Side-chain chemistry in a minibinder for a bacterial POTRA domain

A surface that mixes oily and charged side chains poses a double problem: a binder must shield the oily groups from water while leaving each charge either wet or paired. The target here, a bacterial POTRA domain-containing protein, presents such a surface to an 85-residue helical minibinder.

Target sequence: MGVPLGPKIRKVEVTILTSSNFIINGKISVPEEMRFSDALNKFLKDTKFLPVVEIEIKNLNNEKIGESDFSLINKDLIIAIYPVEKGL

Starting binder: NYSEEEKKIFMKIFKKLLDELEKLINKAIKLVKKHGGNPEYMAMLEASKTFVATPKASNFPFAYFLVDVLFRMKRFLKRLIKALQ

Modelled complex:
């Protein structure tokens, strides 16, 4: 079931460094008109988990060790989130 | 921009999706426990249950952030349930 009508959503490619020595590459959905940092801050304010889609998991040697259609990442395990594209 | 009618239609669909997900999650939890309680599946299902129960659906723009992941979650849950039935 799709979304009938709504704001334009863009997927921002991100790299997430976790405390578990894994690197997560994936995508986060944000409104097209909103800065990535503003959207991320508003979303994380009231949630325990960051939803990420189209995930590739790598070790610290940049070797792929897994993939997933989506994951709910506990924000307490996130050291840093890096967008591939800067929100302008 | 959204009309009030469009917002109302979306929120109705979104709430129905959340209700369906809650039922699927509970069913998946029962089945995973019946089949040995794999801790990775249990952790994912408990995280999903917490996520779906969070009352953020009252804010229309933020509900759009969730739709894609919620449909992916539904697909995962249906596949898991089918495999364990």
């Amino acid at each position: 079931m799709g979304v009938p009508l709504g704001p334009k959503i863009r997927k921002v490619e991100v790299t997430i460094l976790t405390s578990s020595n894994f690197i997560i590459n994936g995508k986060i959905s944000v409104p097209e008109e909103m800065r990535f940092s503003d959207a991320l801050n508003k979303f994380l304010k009231d949630t325990k988990f960051l939803p990420v889609v189209e995930i590739e998991i790598k070790n610290l040697n940049n070797e792929k060790i897994g993939e997933s259609d989506f994951s709910l990442i506990n924000k307490d395990l996130i050291i840093a989130i890096y967008p591939v594209e800067k929100g302008l | 921009n959204y009309s009030e009618e469009e917002k109302k239609i979306f929120m109705k669909i979104f709430k129905k999706l959340l209700d369906e997900l809650e039922k699927l999650i509970n069913k998946a939890i029962k089945l995973v426990k019946k089949h040995g309680g794999n801790p990775e599946y249990m952790a994912m299902l408990e995280a999903s249950k917490t996520f779906v129960a969070t009352p953020k659906a009252s804010n229309f723009p933020f509900a759009y952030f969730l739709v894609d992941v919620l449909f992916r979650m539904k697909r995962f849950l249906k596949r898991l349930i089918k495999a364990l039935q």

All structures and effects on binding come from computer modelling, and none has been measured. Each variant is made from the current lead and compared with it, beginning with the starting binder.

Does Thr50→Leu, in the binder's second helix, improve complementarity with the target?

Prediction: No, binding is about the same. Both side chains rest against target Phe49, so the oilier leucine finds no new partner. The starting binder stays the lead.

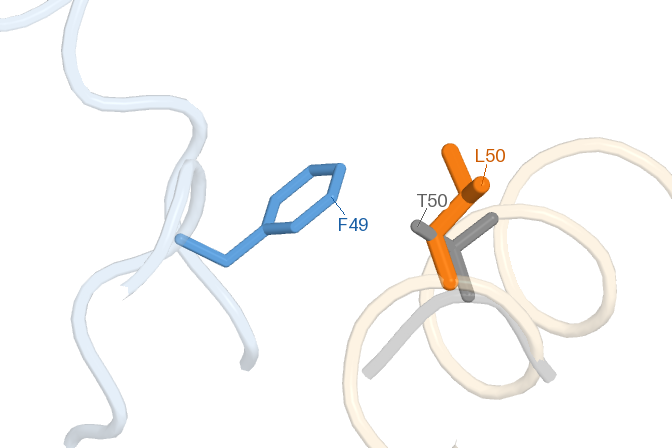
Thr50→Leu beside target Phe49, with the old side chain gray, the new one orange and the target's residues blue. Only one of the repeated predictions is pictured each time, with dashes for its possible hydrogen bonds; the discussion ignores those that don't recur across predictions.

True or false: Ile13→Trp in the first helix, with Phe65→Thr in the third, would cost some binding.

Prediction: False; the gain is large. The broad tryptophan ring keeps isoleucine's contact with target Pro4 and adds Val3. Threonine stays on target Val30 and Pro31, trading Phe43 for Ser29. Either better coverage or less crowding could be responsible, and both swaps carry forward.

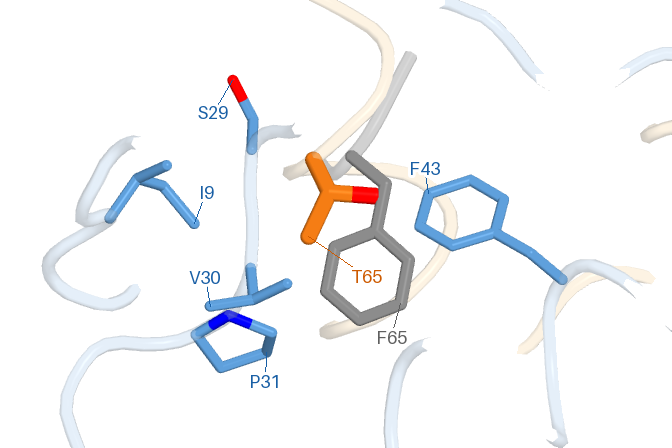
Phe65→Thr among target Ser29, Val30, Pro31 and Phe43.

Do Thr50→Glu and Pro55→Tyr, both in the second helix, leave affinity unchanged?

Prediction: No, affinity increases. Glutamate keeps the contact with target Phe49, while tyrosine reaches target Thr47 from a position that had no steady partner. Removing proline may also ease the helix, though neither swap is tested alone. Both join the current lead.

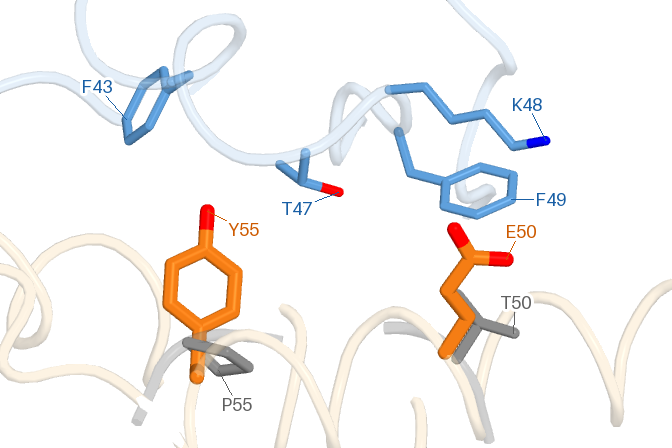
Thr50→Glu and Pro55→Tyr near target Thr47, Lys48 and Phe49.

True or false: Tyr55→Leu, with Phe76→Met in the third helix, changes binding very little.

Prediction: False; binding deteriorates. Leucine loses tyrosine's contact with target Thr47, and methionine meets target Phe70 without phenylalanine's flat face. Either missing ring could matter, and the current lead keeps both.

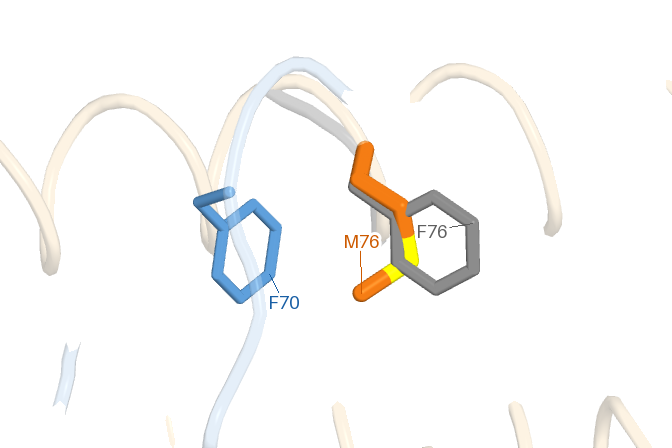
Phe76→Met beside target Phe70.

Would a variant with Phe60→Leu in a loop and Met73→Lys in the third helix be preferred over the current lead?

Prediction: No, the lead binds far better. The loop residue leaves target Lys42 and Phe43 for Asp46. Lysine keeps methionine's contact with target Phe70 and adds Leu72, but bringing a charge against these oily groups is probably costly.

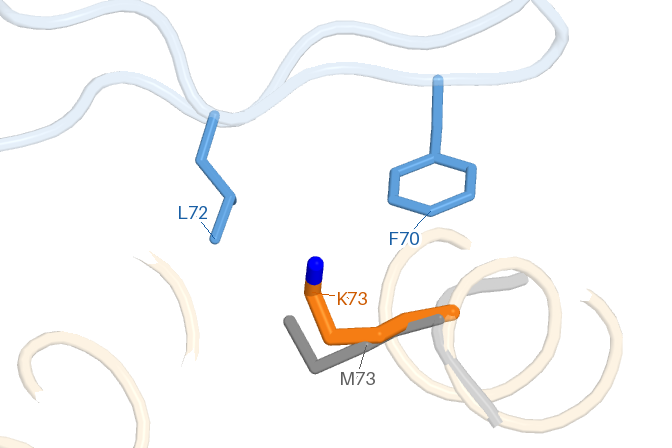
Met73→Lys beside target Phe70 and Leu72.

Do Ala47→Trp and Phe51→Met, in the second helix, improve the fit to the target?

Prediction: No, binding worsens greatly. Alanine touches only target Phe49, whereas tryptophan also reaches Lys48, Leu72 and Asn74 and hydrogen-bonds to the Leu72 backbone. Methionine, however, loses phenylalanine's contact with target Pro51. That loss or tryptophan's bulk may outweigh the added contacts, and neither swap is kept.

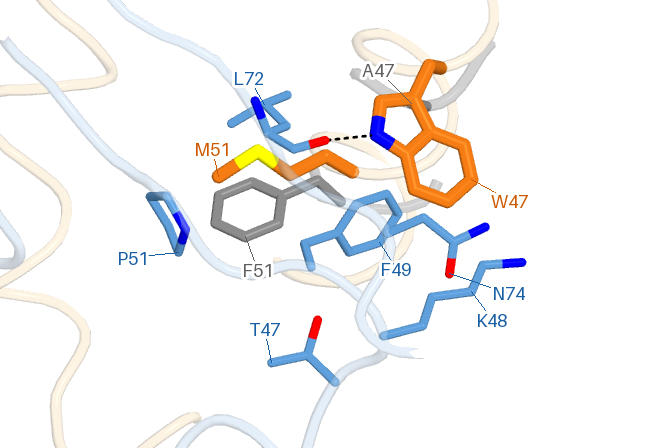
Ala47→Trp and Phe51→Met among target Lys48, Phe49, Pro51, Leu72 and Asn74.

True or false: Tyr64→Glu and Phe76→Val, in the third helix, would cost some binding.

Prediction: True, much binding is lost. Glutamate stays near target Pro7 and Ile9 but gives up Pro31, placing a charge where a ring covered nonpolar surface. Valine still touches target Phe70 with a smaller side chain. Both changes plausibly weaken packing, and the lead stands.

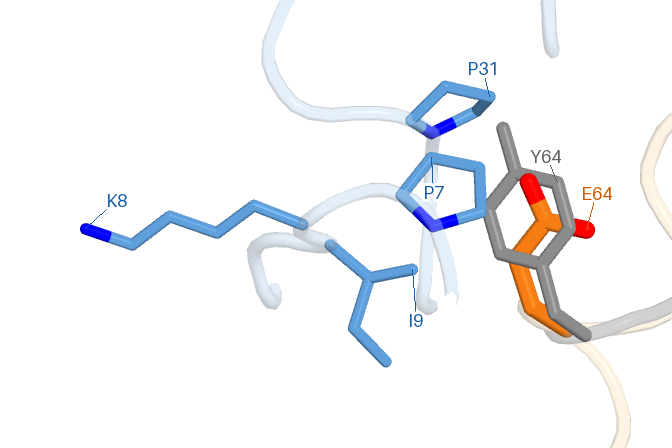
Tyr64→Glu near target Pro7, Ile9 and Pro31.

Does Thr65→Tyr leave the binder's affinity intact?

Prediction: No, affinity drops sharply. In the current lead, threonine nestles among target Ser29, Val30, Pro31 and Phe43. Tyrosine retains only Pro31 and lies toward target Pro7 and Ile9, suggesting that it is too big for the original space. Threonine stays.

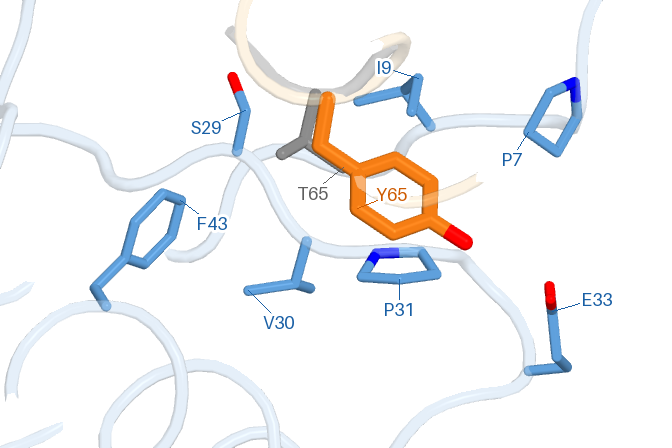
Thr65→Tyr among target Pro7, Ile9, Ser29, Val30, Pro31 and Phe43.

True or false: Arg72→Ala, in the third helix, makes little difference to binding.

Prediction: False; binding deteriorates severely. Despite the like charge of target Lys11 nearby, arginine forms salt bridges with target Glu54 and Asp69 and a hydrogen bond to the Asp69 backbone. Alanine loses these and the contact with target Val53, while binder Arg75 also loses its salt bridge. This network appears central, and arginine stays.

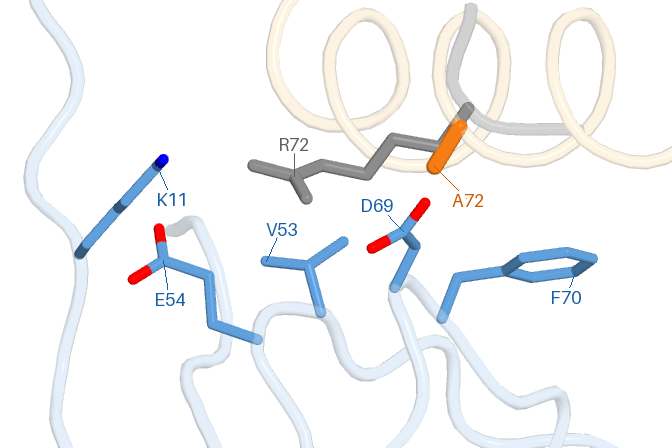
Arg72→Ala among target Lys11, Val53, Glu54, Asp69 and Phe70.

Would Arg75→Lys, a turn further along that helix, be preferred over the current lead?

Prediction: No; the two bind about equally. Lysine preserves the salt bridge to target Asp69, so either positive side chain seems adequate here. The lead is unchanged.

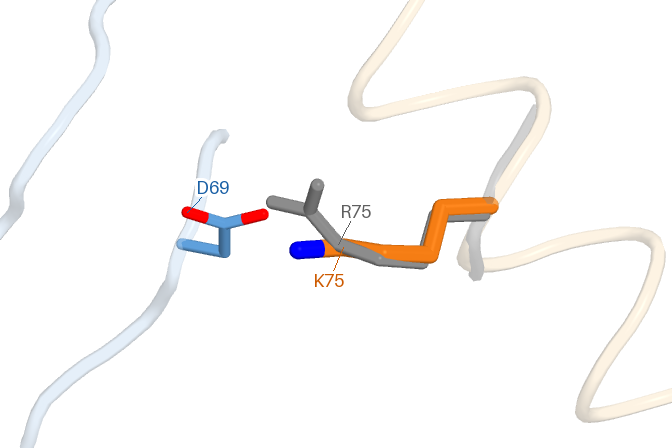
Arg75→Lys beside target Asp69.

Do the loop swaps Tyr2→Asn and Asn59→Gly improve complementarity?

Prediction: No, binding becomes much worse. Tyrosine lies against target Gly6 and Pro7, while its replacement finds no lasting partner. Binder position 59 has no steady target contact either way, although glycine could loosen its loop. The two effects cannot be separated, and both swaps are dropped.

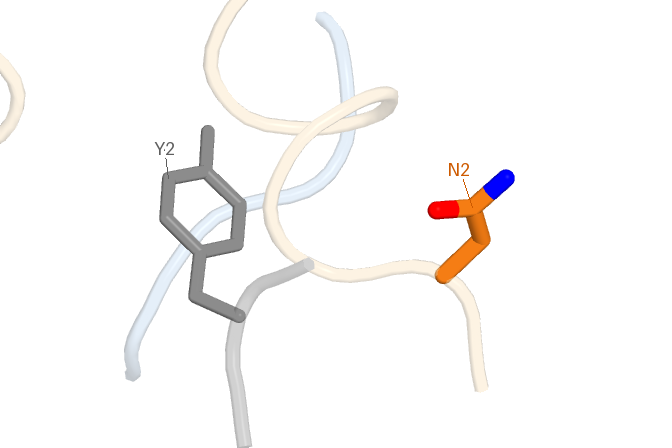
Tyr2→Asn, with the old binder overlaid on the new pose and no target residue near enough to draw.

True or false: Glu50→Ser, with Asp68→Glu in the third helix, would cost some binding.

Prediction: True, binding weakens. Serine only grazes target Phe49, against which glutamate had rested. At binder position 68, the longer acid keeps the salt bridge to target Lys11 but approaches target Glu54. Lost packing, repulsion or both may be at work, and the lead stands.

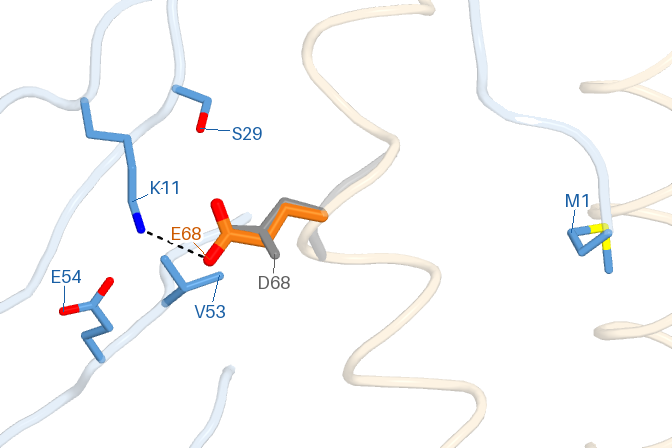
Asp68→Glu near target Lys11 and Glu54.

Do Thr65→Ile and Arg72→Lys leave affinity intact?

Prediction: No, affinity falls steeply. Isoleucine touches the same target residues as threonine. Lysine remains near target Lys11 but loses arginine's salt bridges to target Glu54 and Asp69, along with the backbone hydrogen bond. Charge alone may not replace arginine's reach and forked tip, though isoleucine could also contribute. Neither swap is kept.

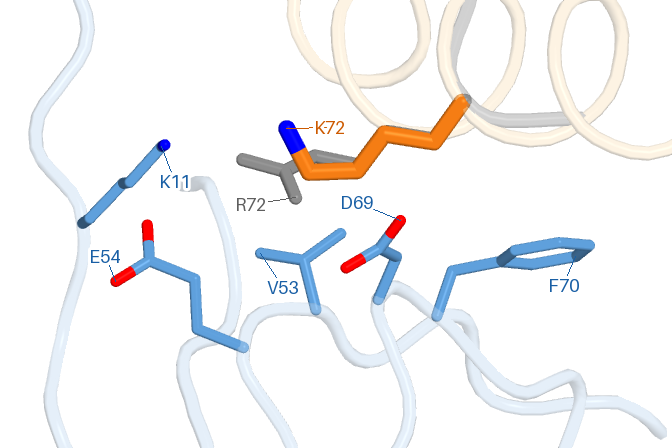
Arg72→Lys among target Lys11, Glu54 and Asp69.

True or false: compared with the current lead, Phe60→Asp changes binding very little.

Prediction: False; binding improves. The loop exchanges packing against target Lys42 and Phe43 for a salt bridge with Lys42, while binder Phe62 gains contact with target Ala39 and Phe43. These gains apparently outweigh the like charge of nearby target Asp46. The swap joins the current lead.

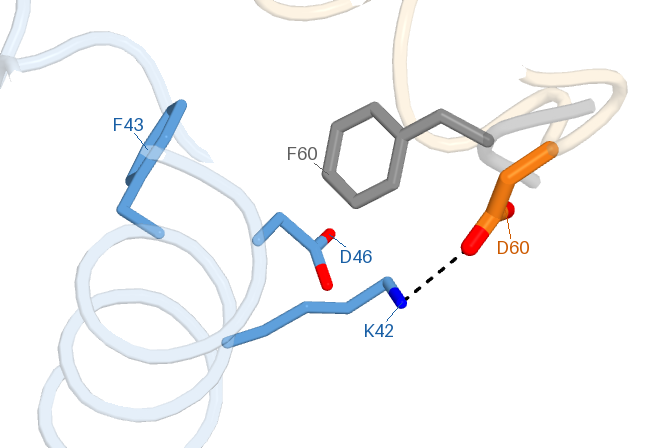
Phe60→Asp beside target Lys42, Phe43 and Asp46.

Would Ser48→Phe, in the second helix, be preferred for engaging the target?

Prediction: No; neither design binds clearly better. Serine just brushes target Leu72, whereas phenylalanine lies against both Leu72 and Phe70. Binder Met44 meanwhile loses target Phe70, so one contact may simply replace another. The lead keeps serine.

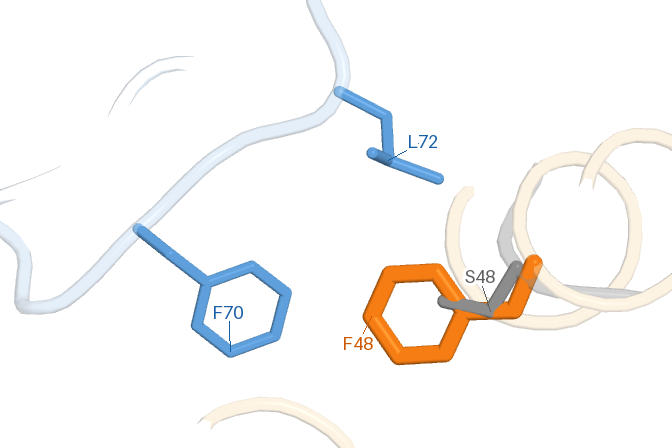
Ser48→Phe beside target Phe70 and Leu72.

Do Phe51→Gln and Thr65→Gln improve complementarity at the interface?

Prediction: No, binding is far weaker. Binder Gln51 gains a hydrogen bond to the backbone of target Phe49 but loses Thr47 and Pro51. Binder Gln65 leaves target Ser29 and Val30, keeping Pro31 and adding Phe43. Flexible polar side chains probably suit one or both sites poorly, and neither is kept.

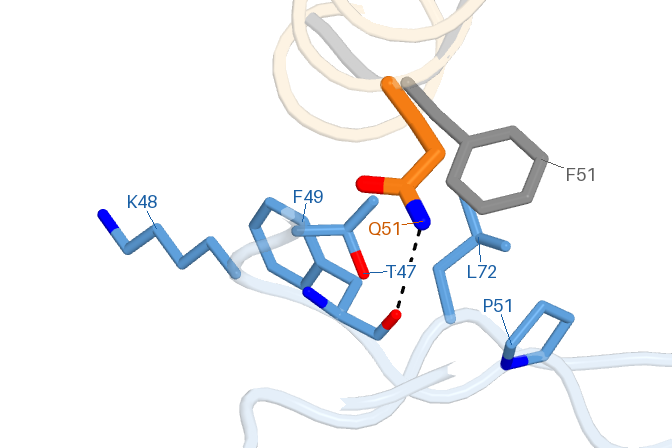
Phe51→Gln among target Thr47, Phe49, Pro51 and Leu72.

The best design overall carries Ile13→Trp, Thr50→Glu, Pro55→Tyr, Phe60→Asp and Phe65→Thr. It is predicted to bind far better than the starting binder, and its interface is modelled with confidence.

Final binder: NYSEEEKKIFMKWFKKLLDELEKLINKAIKLVKKHGGNPEYMAMLEASKEFVATYKASNDPFAYTLVDVLFRMKRFLKRLIKALQ

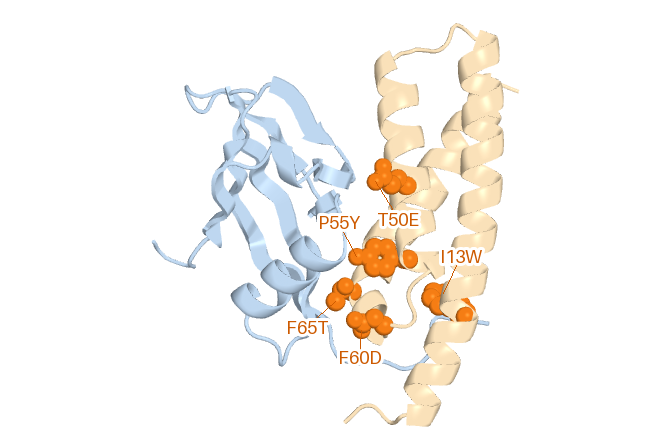
The final complex, with the target pale blue, the binder pale orange and the side chains that differ from the start as orange spheres.

For this target, the predictions favor aromatic side chains over its nonpolar patches: binder Tyr2 and Tyr64 around target Pro7, binder Trp13 on target Val3 and Pro4, binder Phe51 among target Phe49, Pro51 and Leu72, binder Tyr55 on target Thr47, and binder Phe76 on target Phe70. These preferences come from paired swaps, so their individual weights are uncertain. Binder position 65, facing target Ser29, Val30 and Pro31, appears instead to suit a small side chain such as threonine.

Among the charges, the predictions favor arginine at binder position 72 for target Glu54 and Asp69, and aspartate at binder position 60 for target Lys42. Binder position 75 accepts arginine or lysine, and, less certainly, position 68 prefers aspartate to glutamate opposite target Lys11. They argue against a bulky ring at binder position 65 and, more tentatively, against Glu64, Lys73 or Gln51 on the binder where it meets oily surface. Extra contacts alone are no assurance of better predicted binding.